A binder for this site on Austinoid biosynthesis clusters protein S, from Penicillium brasilianum, has to cover greasy leucine, valine and phenylalanine side chains while accommodating the charged and polar groups among them. Burying hydrocarbon is generally favorable, but taking water away from a polar group is costly unless it finds a new partner.

The target sequence is: MSIRERLLATVSQYIAAYNEFDPSAMKTVRTPTCLSHGIAPTCKFTQSVEEHTRHMMLSRGVFRSVNASIVDDDTTVVDEVSRHVVVKVKIRCETTVGPYENEAIFIMAMDEEGALVDGIFQFLDTARFQQFQGRLDEAQESKN

The starting binder is a nanobody: EVQLVESGGGLVQAGGSLRLSCVASGIKLNTLFQAWYRQPPGNERDWVATIAVVDADYADSVKGRFTVSRDNAKNTLYLQMNSLEPEDTATYYCWDKYQDIWGQGTLVTVSS

Co-folded model of the target and the binder:
Amino acid sequence: MSIRERLLATVSQYIAAYNEFDPSAMKTVRTPTCLSHGIAPTCKFTQSVEEHTRHMMLSRGVFRSVNASIVDDDTTVVDEVSRHVVVKVKIRCETTVGPYENEAIFIMAMDEEGALVDGIFQFLDTARFQQFQGRLDEAQESKN
Amino acid sequence: EVQLVESGGGLVQAGGSLRLSCVASGIKLNTLFQAWYRQPPGNERDWVATIAVVDADYADSVKGRFTVSRDNAKNTLYLQMNSLEPEDTATYYCWDKYQDIWGQGTLVTVSS
Repeated sequence: MSIRERLLATVSQYIAAYNEFDPSAMKTVRTPTCLSHGIAPTCKFTQSVEEHTRHMMLSRGVFRSVNASIVDDDTTVVDEVSRHVVVKVKIRCETTVGPYENEAIFIMAMDEEGALVDGIFQFLDTARFQQFQGRLDEAQESKN
Repeated sequence: EVQLVESGGGLVQAGGSLRLSCVASGIKLNTLFQAWYRQPPGNERDWVATIAVVDADYADSVKGRFTVSRDNAKNTLYLQMNSLEPEDTATYYCWDKYQDIWGQGTLVTVSS
């Protein structure tokens, strides 16, 4: 298997694990030192595997399911030398406040073997994220 | 400009209680993830508690004694600390996930 093929397979495995929405699945596709980043100015974060796991578990109070898929529109970039892949991802979630949809660019760095994700940078549509936050806020206000 | 400012630290006797506050400006805290961390003297920063939209989670060492909460009207995150012990002595920091920012910290000293 070429390094290009291995990198693309690792991305596919990551997306499959992402869609299982389960910390155990996500741990199988990342290195223990993997950092997950949000890089949009109004949705920034940096998380260790442990922090990401905690946030995923707590997110189950809102998110019922997650469905991410790679958008195949000629925007995929594979850099074999640095072991980075850039993919565009559509995301649909079923939540306690109805459907949530977004789209993001994932920039993914792999380990030396090209087998595990060692870093991920996510840039999403912050307008959609902010509208969703507003729906969550309104739902919380109604319960009080 | 986005800022988080902790307050409420101080000297307290073992067995006592203290409530820390973290006031945010430039963002709303109301819907997402914030956390409390602490750094004991001479040690690394340790996770204490995380609050999400619906639920919260706690480090084992503080479960049942500490409670994290949020007051949306005041845009303030709280940490209620009960049954304090000398091992809880640390500088306590609040953190907002989506701005990836930290407050300056507030010192809690628990004496025997």

All structures and effects on binding here are computed, not measured. Numbering is sequential along each chain and follows no antibody scheme. Mutations are always in the nanobody, and each mutant is built from and compared with the working design, the best so far.

What does Leu32Ser + Asp57Trp do, given that Leu32 in CDR1 touches the target's Phe129 and Gln133, and Asp57 in CDR2 its Leu58? The predicted effect is strongly negative, and no reliable binding arrangement emerges. Serine may give up useful nonpolar contact, or tryptophan may crowd the helix, but the pair cannot be separated.

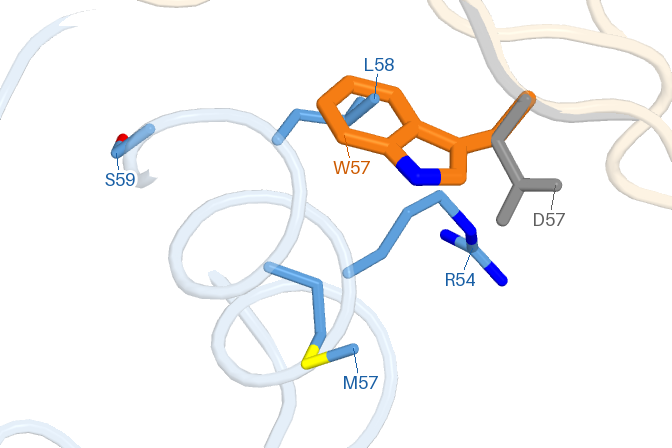
Asp57Trp is overlaid on the earlier pose near target Arg54 and Leu58, with the old side chain gray, the new one orange and target residues blue. The close-ups each come from a single predicted structure, whose polar contacts are dashed; some don't hold up in repeat predictions, and the text doesn't count them.

How does Val53Leu + Tyr98Ala fare? Val53 in CDR2 meets target Val62 and Gln140. Tyr98 in CDR3 lies against target Cys43, Phe45 and Phe129 and forms a backbone hydrogen bond with Lys44. This mutant is predicted to bind far worse, and its placement is uncertain. Losing the ring from an aromatic patch is a plausible cause, though the longer leucine may contribute.

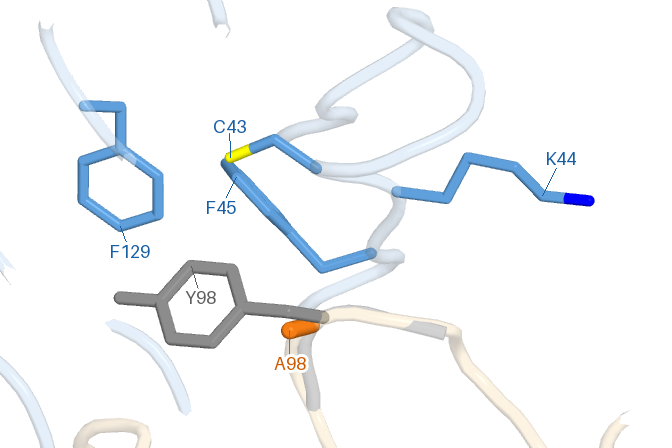
Tyr98Ala is overlaid on the earlier pose beside target Cys43, Phe45 and Phe129.

What about Lys97Phe + Gln99Asn in CDR3? Lys97 rests on target Phe45 and His55, hydrogen bonding to the latter, while Gln99 only grazes Pro41, Thr42 and Lys44. The mutant outperforms the start in silico and becomes the working design. Phe97 keeps both neighbors and adds target Gln47, while Asn99 skims Lys44. The hydrogen bond to His55 goes, as does one from binder Asn30 to target Asp137. Aromatic packing probably outweighs these losses, although neither mutation is tested alone.

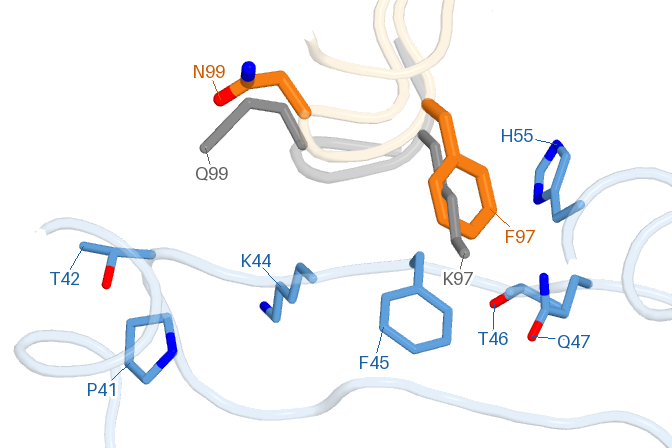
Lys97Phe + Gln99Asn is shown with target Lys44, Phe45, Gln47 and His55.

What follows from Phe33Ser + Phe97Thr? Phe33 in CDR1 covers target His55 and Leu58, and Phe97 covers Phe45, Gln47 and His55. By the model, this mutant is far less likely to bind. Ser33 hydrogen bonds to His55, and Thr97 retains only Gln47. Elsewhere, binder Trp95 gains target Glu51 and binder Val54 leaves target Gly61. Small polar groups seem a poor exchange for the rings.

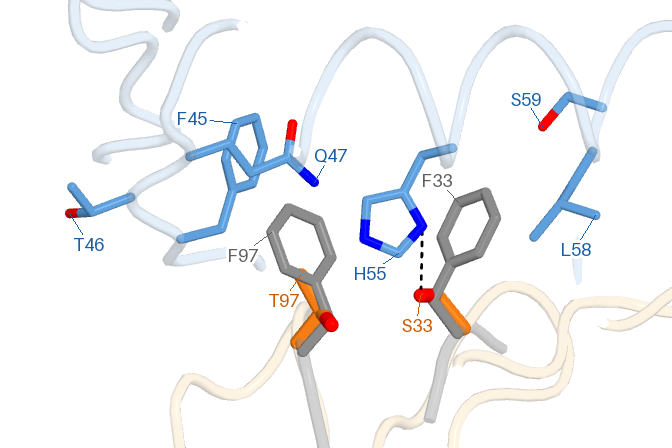
Phe33Ser + Phe97Thr appears with target Phe45, Gln47, His55 and Leu58.

How does Thr31Glu + Phe33Tyr in CDR1 compare? Thr31 sits against target Leu136, Asp137 and Gln140, and Phe33 against His55 and Leu58. The mutant underperforms badly in silico, with no dependable complex. Glutamate could be repelled by Asp137, or the added hydroxyl could be hard to bury.

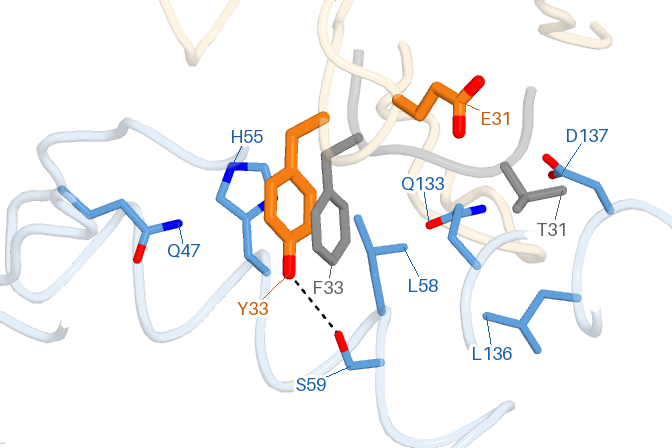
Thr31Glu + Phe33Tyr is drawn with target His55, Leu58, Leu136 and Asp137.

What happens with Leu32Asn + Ala52Ile, where Leu32 now contacts target Gln133 and Ala52 in CDR2 contacts target Leu58? Predicted binding is far worse, and the model cannot place the nanobody with confidence. As with serine, a polar residue may be unsuitable at position 32, or isoleucine may overfill alanine's space.

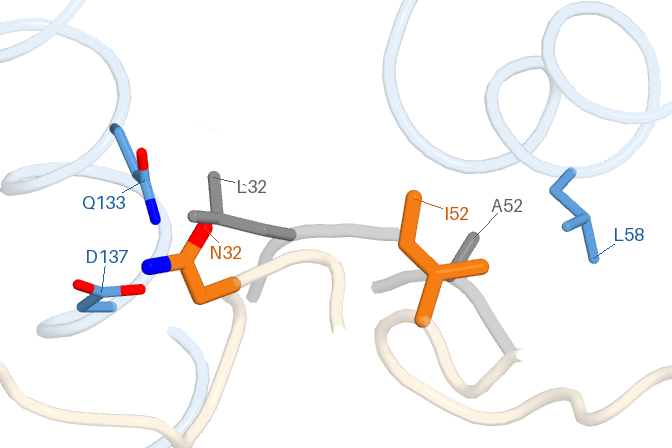
Leu32Asn + Ala52Ile is shown near target Leu58, Gln133 and Asp137.

Does Thr31Gln + Phe33Asn help or hurt? It replaces the threonine beside target Leu136, Asp137 and Gln140 and the ring over His55 and Leu58. The predicted effect is large and negative. Gln31 keeps Leu136 and hydrogen bonds to Asp137, Asn33 bonds to His55, and binder Asn30 bonds to target Gln133, but binder Phe97 loses His55. The extra hydrogen bonds apparently cannot replace packing around that histidine.

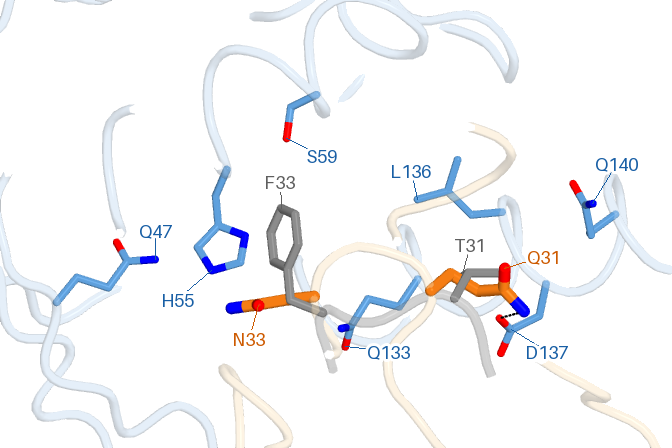
Thr31Gln + Phe33Asn appears with target His55, Gln133, Leu136 and Asp137.

What does Thr50Tyr do in CDR2, where threonine nestles against target Arg54 and Leu58? The model finds binding far less likely and settles on no trustworthy arrangement. The ring may be too large to sit so close to the helix.

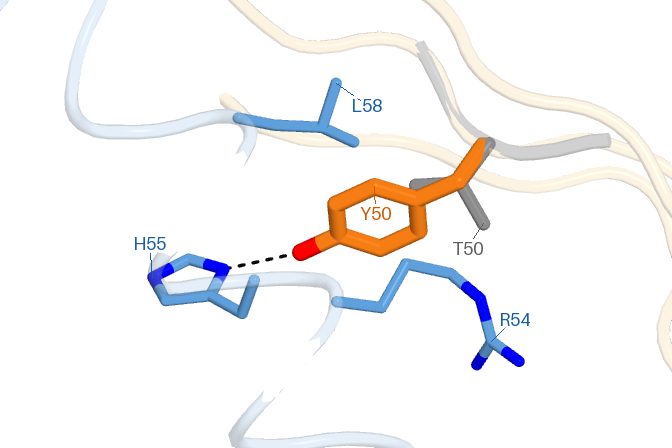
Thr50Tyr is drawn beside target Arg54, His55 and Leu58.

And Asn30Gly, which removes a CDR1 side chain lying against target Asp137? This mutant is predicted to bind better and is carried forward. Gly30 hardly reaches Asp137, so the contacts do not explain the gain. Glycine may let the loop adopt a more comfortable backbone shape.

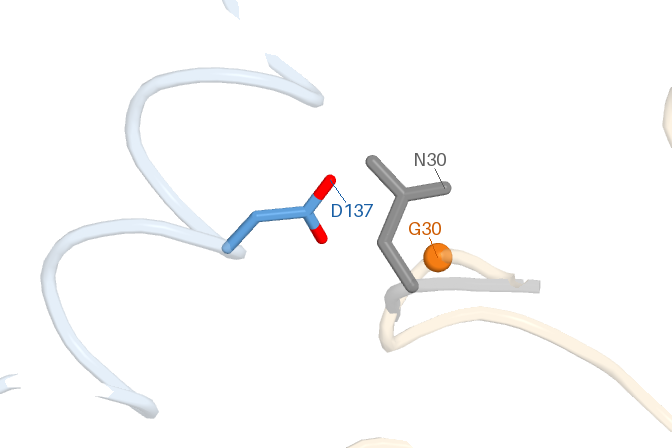
Asn30Gly is shown with target Asp137.

How does Thr50Val fare at the contact with target Arg54 and Leu58? It underperforms by a wide margin in silico, leaving the binding geometry unresolved. Valine is about the size of threonine, so bulk cannot explain both this result and that for tyrosine. The position may need a small side chain with a hydroxyl, although no hydrogen bond from Thr50 to the target is seen.

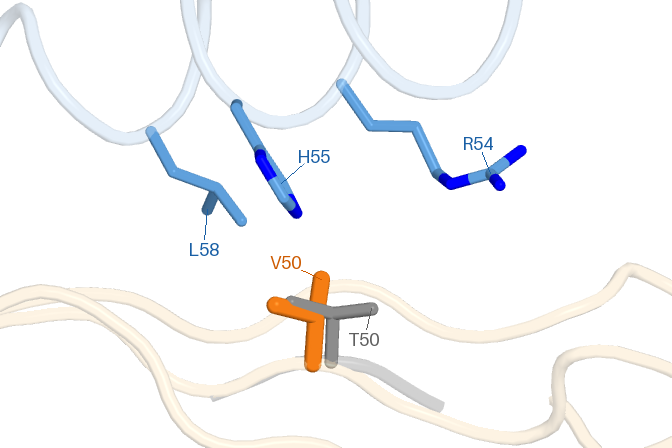
Thr50Val appears beside target Arg54, His55 and Leu58.

What comes of Tyr98Phe + Asp100Asn in CDR3? Tyr98 contacts target Cys43, Phe45 and Phe129, while Asp100 now only brushes Lys44. The predicted effect is positive, and both mutations join the working design. Phe98 keeps the same partners, and Asn100 lightly touches Lys44 and Phe45. Shedding a hydroxyl, a charge or both may make this nonpolar patch easier to bury.

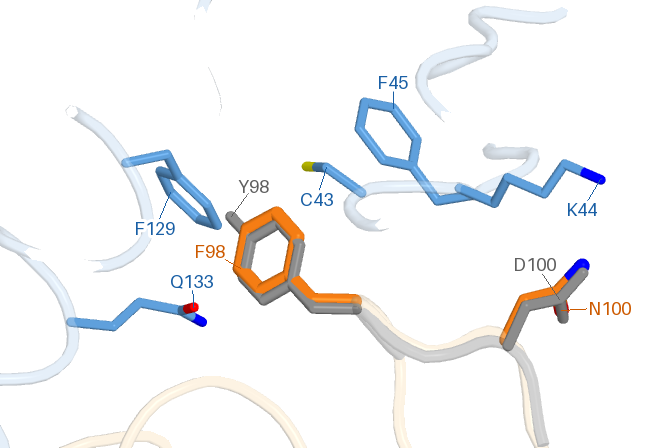
Tyr98Phe + Asp100Asn is drawn with target Cys43, Lys44, Phe45 and Phe129.

What does Phe33Leu change, now that the ring rests on target His55 alone? The mutant is predicted to bind much worse. Leu33 still touches His55, and binder Val53 gains target Gln140, so lost partners are not the explanation. The position seems to favor a flat, wholly nonpolar ring, which also fits the serine, asparagine and tyrosine mutants.

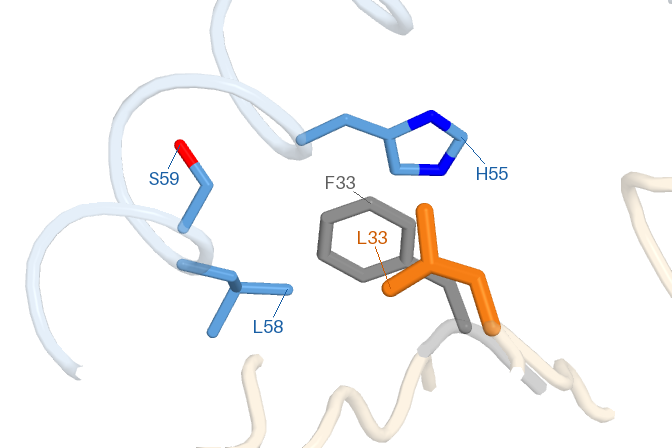
Phe33Leu is shown near target His55, Leu58 and Ser59.

What is the effect of Val54Ile + Phe98Gly? Val54 in CDR2 has no consistent partner, whereas Phe98 meets target Cys43, Phe45 and Phe129. Binding becomes far less likely, by the model. Ile54 reaches target Gly61 and binder Leu32 gains target Phe129, but Gly98 merely skirts Thr42, Cys43 and Lys44. As in the alanine mutant, the missing ring is the likelier cause, though it is not isolated.

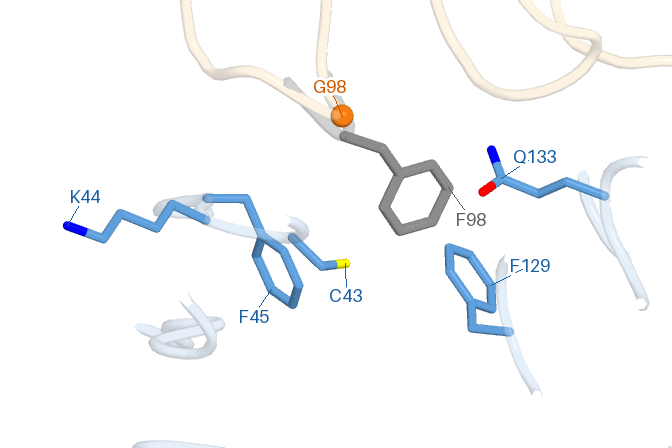
Phe98Gly appears with target Cys43, Phe45 and Phe129.

How about Val53Ile + Phe97Trp, enlarging the residue on target Val62 and the ring on Phe45, Gln47 and His55? The predicted effect is strongly negative. Ile53 shifts to target Leu136, Trp97 loses Gln47, and binder Phe98 loses Phe45. Meanwhile, binder Thr31 gains a hydrogen bond to target Asp137, and binder Leu32 a contact with Phe129. Extra bulk at either position may disturb the fit of CDR3.

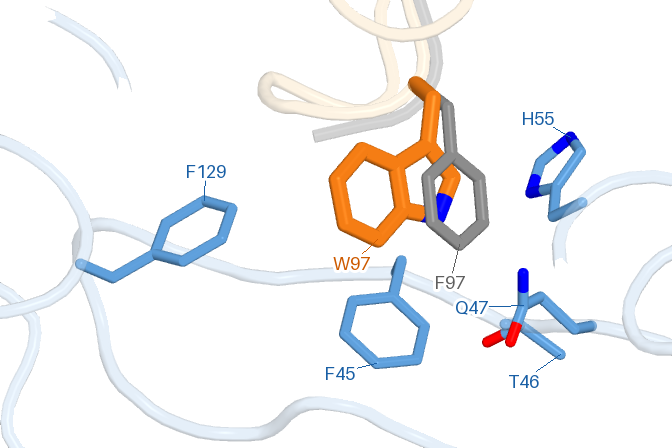
Phe97Trp is drawn with target Phe45, Gln47, His55 and Phe129.

What does Asp55Trp + Asn100Glu do? Binder Asp55 in CDR2 just grazes target Leu58, and Asn100 grazes target Lys44 and Phe45. The mutant greatly underperforms in silico and yields no convincing complex. Such faint contacts explain little, but tryptophan may crowd the helix, or a negative charge may be unwelcome at position 100.

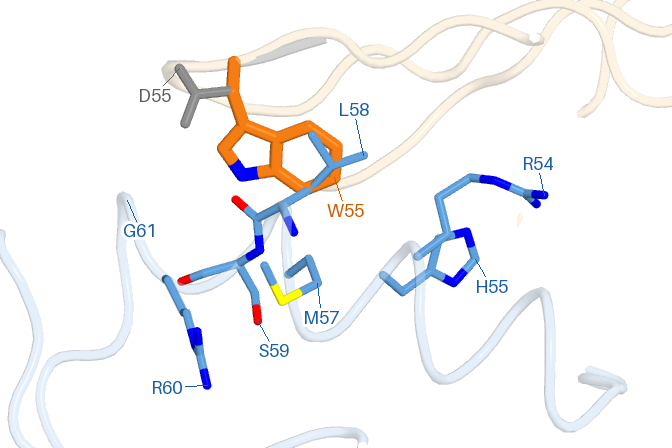
Asp55Trp is overlaid on the earlier pose near target Arg54, Leu58 and Gly61.

The best design overall carries Asn30Gly + Lys97Phe + Tyr98Phe + Gln99Asn + Asp100Asn. It is predicted to bind far better than the start, and its interface is modelled with confidence.

Its sequence is: EVQLVESGGGLVQAGGSLRLSCVASGIKLGTLFQAWYRQPPGNERDWVATIAVVDADYADSVKGRFTVSRDNAKNTLYLQMNSLEPEDTATYYCWDFFNNIWGQGTLVTVSS

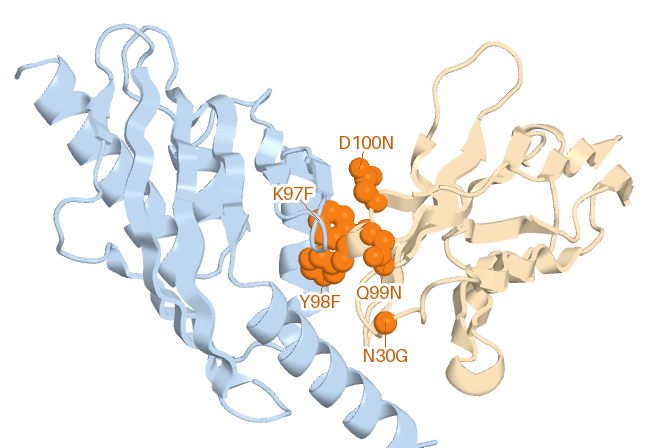
The final complex has the target in pale blue and the binder in pale orange, with side chains that differ from the start as orange spheres.

The predictions favor an aromatic core on the binder: Phe33 and Trp95 on target His55, Phe97 across Phe45, Gln47 and His55, and Phe98 against Cys43, Phe45 and Phe129. Beside it, binder Trp47, Thr50, Val53 and Asp57 line the target stretch bearing Arg54, Leu58 and Val62, and binder Leu32 meets Leu136. Polar links complete the interface: binder Tyr37 hydrogen bonds to target Glu51, the Thr31 backbone bonds to Asp137, and Lys28 forms a salt bridge with Glu141.

Single mutations give the clearest support to glycine at 30, phenylalanine at 33 and threonine at 50. Paired mutations suggest phenylalanine at 97 and 98 and, more tentatively, a neutral residue at 100. The predictions disfavor trading the core rings for small or polar side chains, even when hydrogen bonds are gained, and every mutant that adds bulk to CDR2 is predicted to bind far worse.